# Designing a minibinder against TsaE

The target is the bacterial tRNA threonylcarbamoyladenosine biosynthesis protein TsaE.

Target sequence: MAFAHFENQIPTTEWFCESVAETREAGRQLAGLLRGGEVLSLEGPLGAGKTTFVQGLAEGLGCRADEVSSPTFTLVHEYPDGRLPLVHLDLYRLDSPDELAALGFDDLLAGTTIAALEWGDKFPEALPPGVWRFVFSMDGEARKIRRMP

Starting binder sequence: PSREELRREVEESVEWLARHASRGRIRYILLIAGSEEDARFQAELMRRLLRELGIRNVKVVEYAR

Predicted starting complex, target first:
Amino acid sequence: MAFAHFENQIPTTEWFCESVAETREAGRQLAGLLRGGEVLSLEGPLGAGKTTFVQGLAEGLGCRADEVSSPTFTLVHEYPDGRLPLVHLDLYRLDSPDELAALGFDDLLAGTTIAALEWGDKFPEALPPGVWRFVFSMDGEARKIRRMP
Amino acid sequence: PSREELRREVEESVEWLARHASRGRIRYILLIAGSEEDARFQAELMRRLLRELGIRNVKVVEYAR
């Protein structure tokens, strides 16, 4: 498998990340492959690097990454200023697909917007076909990210 | 939960939003309550408080669980 690289070589289906910086770089590399309208399902346990990967993704699209999260309610984060609009949503606190629908999720997917969904496998029936699935896992202090076929 | 508890939750949430919403990245807040009446109460209160603070870029969405 190819390791994550900062050079022009593409694509990878697996990243081994030994640091936060490498996880962030994997997100920046993925941004280079996006054409608009993709829905990204980020799957894996808490602490496996999903949020860091989204921050790298936002940076790779040309946005400043935000690190704000609410302790008490669910947020839709928008990064409208980059090469492609990005929305970031963490489904962890939701109990049903009806709650996702109440946020207007279908409207968020309009146009060229990239949707990055942490815990995207919570409600698979709510996602459109053709979702890009990424499975995150931990190996000691390292993190692995695999795009599912 | 009592009306006082519901009101306090909204006030704390609005304080948090006042500190963070000026960055312009937060678009939606989902408020979830145990009944339609409670969800409506909290959402209406939150919308009023946000308006009083001049915070206009955040949409409040209520849902009864």

All structures and outcomes here come from computation, so each statement about binding is a prediction and not a measurement.

## 1. Tyr28Ile

The starting binder cannot be placed reliably on the target, so Tyr28, in its first strand, has no assignable contacts. What happens when it becomes isoleucine?

The design ranks far better and becomes the baseline for further substitutions. Ile28 forms a backbone hydrogen bond with target Val76 and rests against Val76 and Leu103. Isoleucine favors strands and probably fits this nonpolar patch better than a bulky tyrosine.

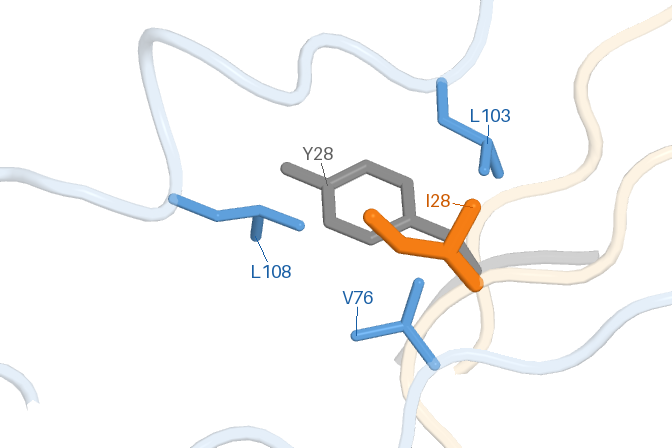
Tyr28Ile, with the old side chain gray, the new one orange, and target Val76, Leu103 and Leu108 blue. Dashes in these pictures mark polar contacts in a single prediction; the text goes by what most predictions agree on, which may be fewer bonds.

## 2. Arg25Trp and Ile29Phe

Binder loop residue Arg25 pairs its backbone with target Glu78, touches Tyr79 and forms a salt bridge with Asp81. In the binder's first strand, Ile29 meets target Phe73 and Leu75. How do aromatic replacements at both positions fare?

They are predicted to weaken binding and are dropped. Phe29 keeps the same partners, but Trp25 retains only target Tyr79, and binder Arg27 loses its salt bridge to target Glu78. Added bulk may disturb the strand's fit, though neither substitution can be blamed alone.

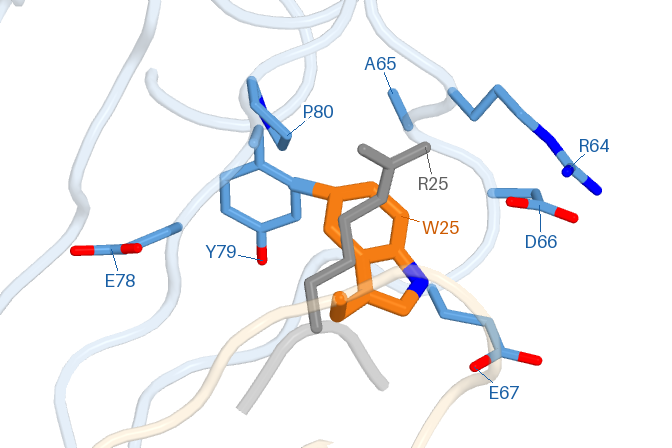
Arg25Trp beside target Asp66, Glu78 and Tyr79.

## 3. Leu30Val

Leu30, in the binder's first strand, shares a backbone hydrogen bond with target Thr74 and reaches Glu99 and Leu103 on a target helix. What does shortening it to valine do?

This variant ranks worse, so the baseline stands. Of those partners, Val30 keeps only Leu103, and binder Ile32 also loses target Glu99. In this arrangement of the strand, leucine's extra reach seems useful.

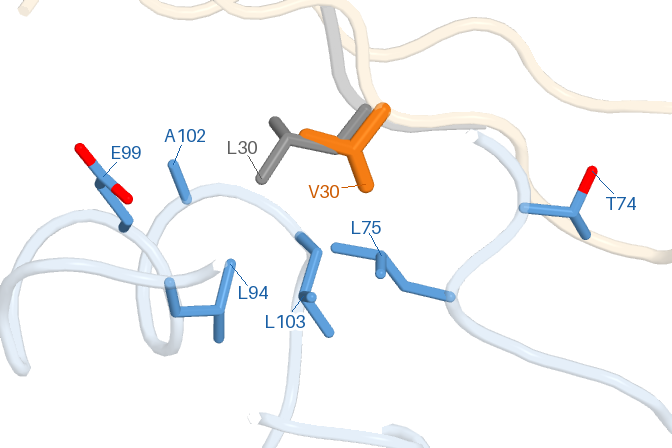
Leu30Val among target Thr74, Glu99 and Leu103.

## 4. Arg23Lys and Arg25Lys

In the binder's loop, Arg23 only grazes target Asp66, while Arg25 engages target Glu78, Tyr79 and Asp81. Does it matter if lysines supply these positive charges?

The ranking hardly moves, and both arginines stay. Lys23 remains marginal. Lys25 keeps the backbone bond and Tyr79 contact, and touches target Asp66 while giving up Asp81. That salt bridge appears dispensable.

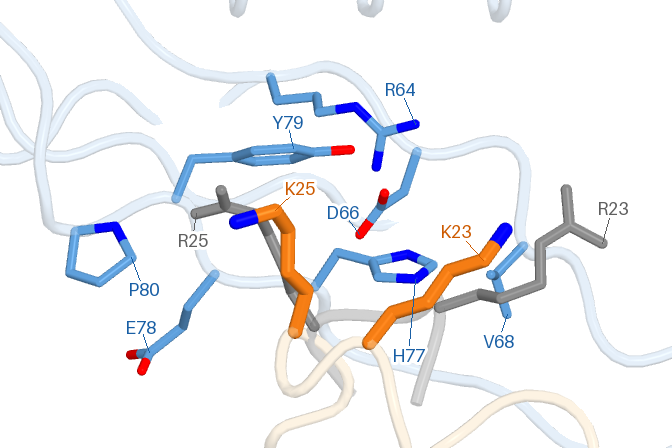
Arg23Lys and Arg25Lys near target Asp66, Glu78 and Tyr79.

## 5. Tyr63Ile

From the binder's second strand, Tyr63 lies across target helix residues Asp98, Glu99 and Ala102. How does isoleucine compare here?

It is predicted to destabilize the complex and is not kept. Ile63 reaches only Glu99, suggesting that the broad ring covers a stretch of helix that a compact side chain cannot span.

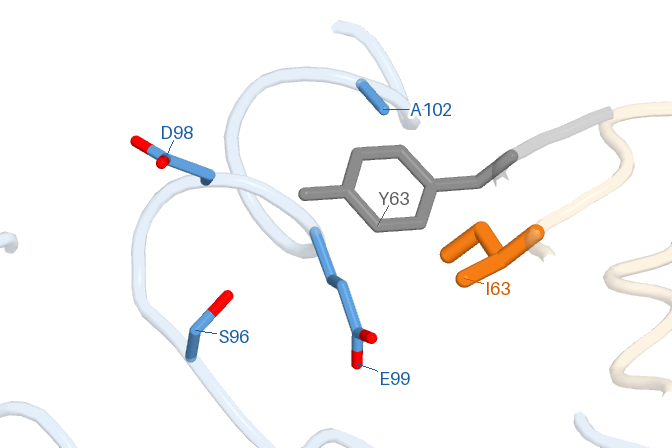
Tyr63Ile facing target Asp98, Glu99 and Ala102.

## 6. Arg25Gln and Arg65His

The binder's terminal Arg65 forms salt bridges with target Asp95 and Glu99 and a hydrogen bond to the backbone of target Arg93. What if it becomes histidine while binder Arg25, the partner of target Asp81, becomes glutamine?

The pair ranks far worse and is discarded. The binder no longer has a dependable placement, so new contacts cannot be read. Removing positive charge opposite two acidic sites is a plausible cause, but this round cannot separate the substitutions.

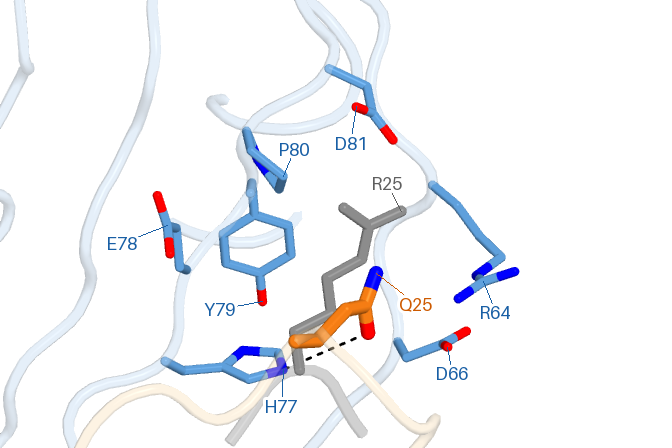
Arg25Gln with target Glu78, Tyr79 and Asp81.

## 7. Arg65Gln

What if only binder Arg65 changes, offering target Asp95 and Glu99 a neutral amide in place of a charge?

Binding is predicted to weaken, and arginine remains. Gln65 hydrogen bonds to both acids, but the salt bridges and the bond to target Arg93 disappear. This site seems to prefer a long, positive side chain over a merely polar one.

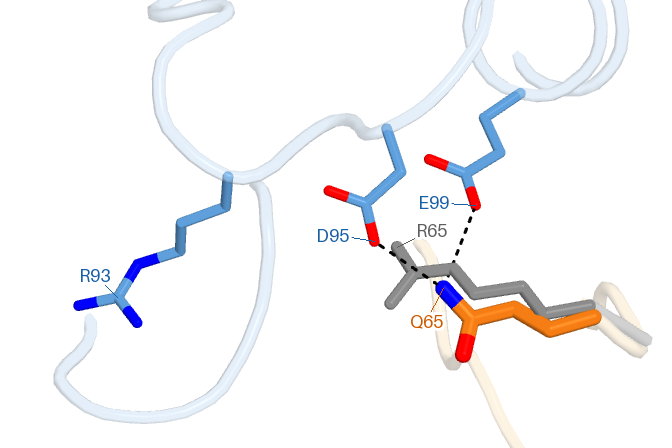
Arg65Gln beside target Arg93, Asp95 and Glu99.

## 8. Arg25Tyr and Arg65Gln

Binder Arg25 and Arg65 both form salt bridges, the former with target Asp81 and the latter with Asp95 and Glu99. How does Arg65Gln fare alongside a tyrosine at position 25?

The combination ranks worse than the baseline and is set aside. Tyr25 keeps the backbone bond to target Glu78 and leans on Glu78 and Pro80, while Gln65 behaves as before. Arg65Gln is unfavorable alone, so tyrosine need not be responsible.

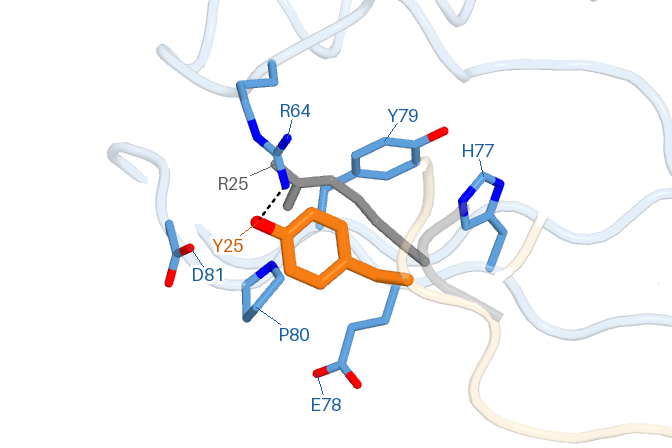
Arg25Tyr near target Glu78, Pro80 and Asp81.

## 9. Arg27His

Arg27, in the binder's first strand, makes a backbone hydrogen bond with target Val76 and a salt bridge with Glu78. What follows when histidine takes its place?

The substitution is predicted to destabilize the complex, leaving the baseline unchanged. His27 trades both partners for a hydrogen bond to target His77, and the backbone bond to Glu78 passes from binder Arg25 to Ile26. Shorter and mostly neutral, histidine probably complements the glutamate poorly.

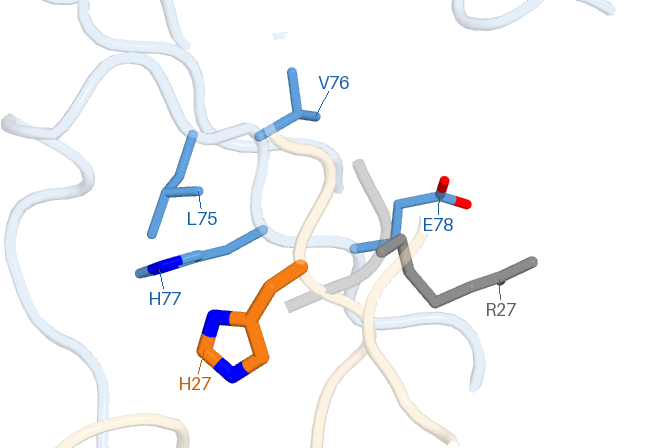
Arg27His alongside target Val76, His77 and Glu78.

## 10. Ile29Leu

Binder Ile29 sits against target Phe73 and Leu75. Does it matter if its branch point moves, as in leucine?

Predicted binding is essentially unchanged, and isoleucine stays. Leu29 touches the same pair, although contacts elsewhere with target Glu99 and Ala102 lapse. Either aliphatic shape seems acceptable on this nonpolar surface.

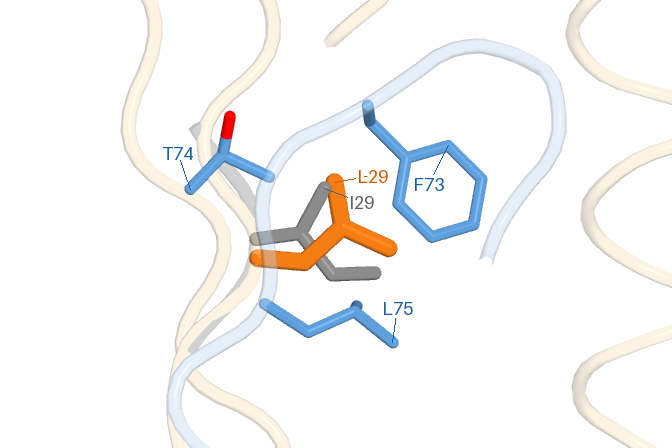
Ile29Leu against target Phe73, Thr74 and Leu75.

## 11. His20Trp and Arg25Ser

In the binder's loop, His20 touches target Val68, and Arg25 contacts target Glu78, Tyr79 and Asp81. What comes of enlarging the first and shrinking the second?

The design ranks about the same, and neither substitution is adopted. Trp20 still meets Val68. Ser25 loses the salt bridge but keeps Tyr79 and the backbone bond, adding a hydrogen bond to target His77. Unless the substitutions offset each other, position 25 does not seem to need a charge.

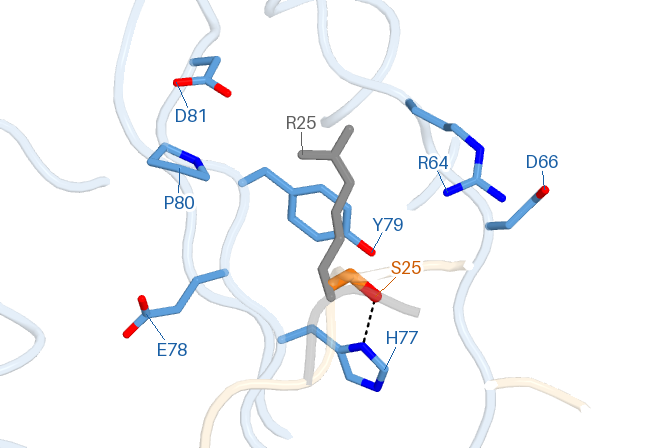
Arg25Ser with target His77, Glu78 and Tyr79.

## 12. Trp16Val

Trp16, on the binder's first helix, spreads over target Val68, Ser69, Ser70, Pro71, Phe73 and Leu75. What does a much smaller valine do?

It is predicted to strengthen binding and joins the baseline. Val16 touches only Val68, but binder Val10 now reaches target Phe73, binder Ser13 hydrogen bonds to target Ser70, and binder Arg27 meets target Leu108. Despite its many contacts, tryptophan may have kept the helix from settling against the target loop.

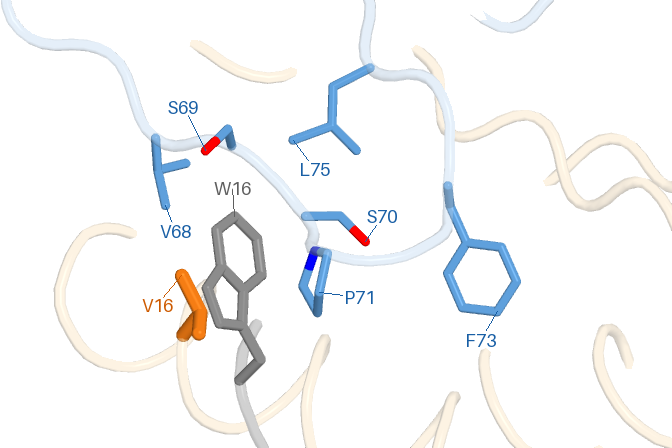
Trp16Val beside target Val68, Ser70 and Phe73.

## 13. Ser13Val and Glu36Arg

Binder Ser13 bonds to target Ser70 and touches Phe73, whereas Glu36, on the binder's second helix, has no lasting target contact. How do valine and arginine perform in their places?

The ranking stays roughly level, so the baseline holds. Val13 keeps Phe73 without the hydrogen bond, and Arg36 finds no steady partner. The bond to Ser70 therefore looks nonessential.

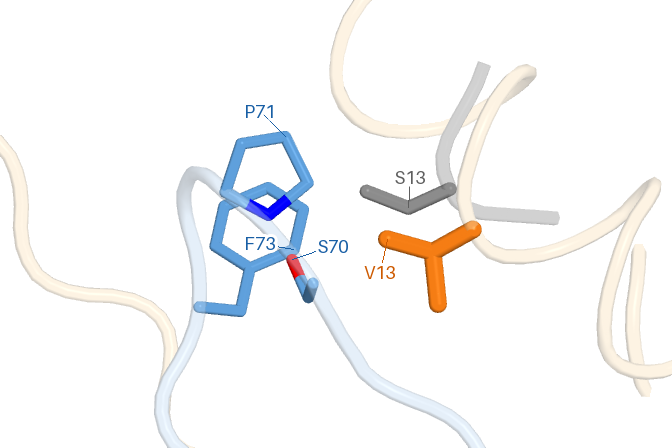
Ser13Val near target Ser70, Pro71 and Phe73.

## 14. Leu30Val and Glu36Arg

In the current baseline, binder Leu30 pairs with the backbone of target Thr74 and touches Leu103, while binder Glu36 lacks a regular partner. What happens when these two previously tried substitutions are combined?

Together they are predicted to stabilize the complex greatly, and both enter the baseline. Val30 now lies against target Phe73 and Leu75. The strand pairing shifts, with binder Arg27 leaving target Val76 and taking over the backbone bond to Glu78 from binder Arg25.

This new alignment may suit valine better than that of round 3, when Trp16 was still present. Arg36 still has no steady contact, so contacts do not explain its role, and neither substitution earns sole credit.

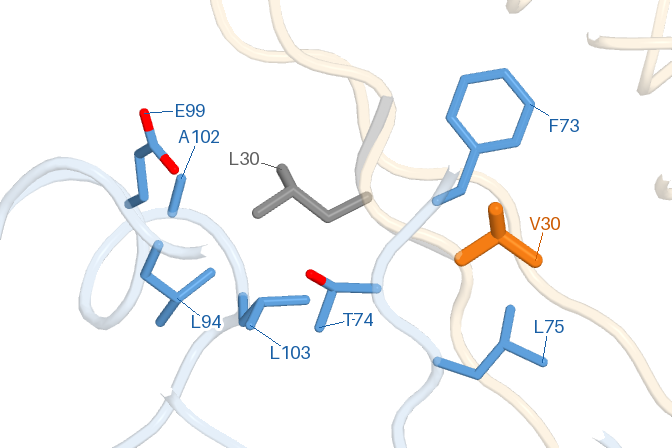
Leu30Val among target Phe73, Leu75 and Leu103.

## 15. Ser13Asn

Binder Ser13 still bonds to target Ser70 and touches Phe73. How does the larger polar asparagine compare?

It ranks far worse and is rejected. Asn13 keeps Phe73 but loses the hydrogen bond, and the binder shifts, separating its Glu9, Val10 and Val16 from target Thr72, Phe73 and Val68, respectively. Since valine gives up the same bond with little effect in round 13, a poor fit of the amide seems the likelier cause.

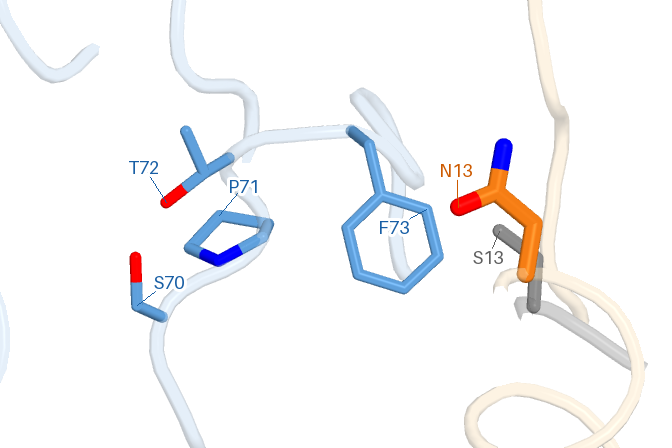
Ser13Asn beside target Ser70, Thr72 and Phe73.

## 16. Gln42Met

Gln42, on the binder's second helix, touches target Phe73. What does nonpolar methionine do beside that ring?

The substitution is predicted to weaken binding, so glutamine stays. Met42 still touches Phe73, but the binder moves. Its Leu17 gains target Phe73 and Leu75, while its Val10 loses Phe73 and its Ser13 loses target Ser70. The rearrangement may cost more than the added hydrophobicity returns.

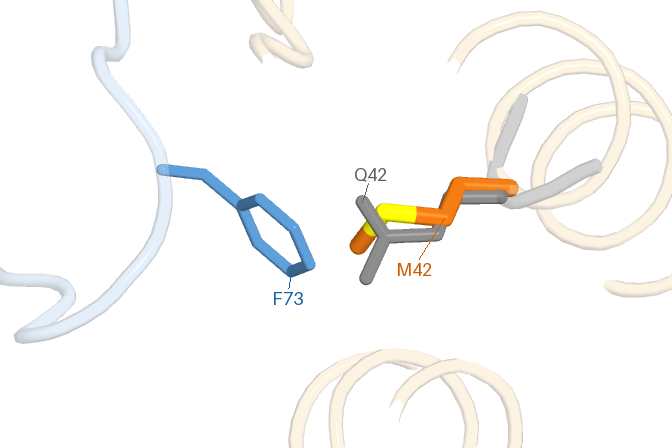
Gln42Met next to target Phe73.

## What the predictions favor

The best design comes from round 14. It carries Trp16Val, Tyr28Ile, Leu30Val and Glu36Arg, ranks far better than the start, and has a confidently predicted interface.

Final binder sequence: PSREELRREVEESVEVLARHASRGRIRIIVLIAGSREDARFQAELMRRLLRELGIRNVKVVEYAR

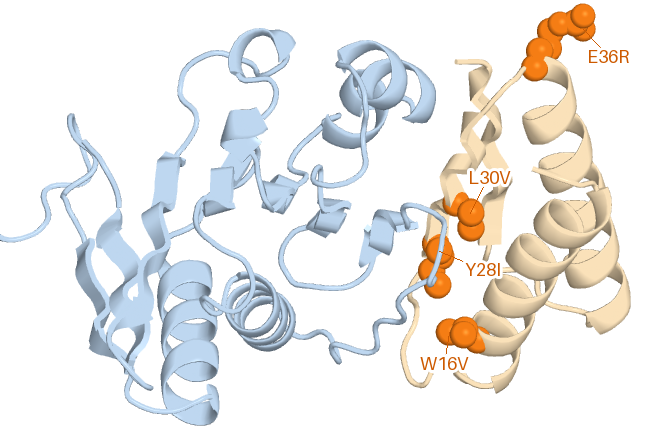
The final complex, with the target pale blue, the binder pale orange, and side chains that differ from the start as orange spheres.

The predictions favor a binder strand that pairs with the target's backbone, joining binder Arg27, Ile29 and Leu31 to target Glu78, Val76 and Thr74. Medium-sized aliphatic side chains at binder positions 28 to 32 cover target Phe73, Leu75, Val76, Leu103 and Leu108. Binder Val10, Ser13, Gln42 and Met46 also surround Phe73, and compact residues at 13 and 16 suit the nearby target loop.

Toward the target's acidic residues, the predictions favor arginine at binder positions 27 and 65 and a broad tyrosine at 63, while position 25 appears more tolerant. They disfavor large aromatics at 16 and 28, asparagine at 13, methionine at 42, and loss of charge at 27 or 65. Valine at 30 is favored only in the design that also carries Val16 and Arg36, so it should be judged together with the rest of the binder.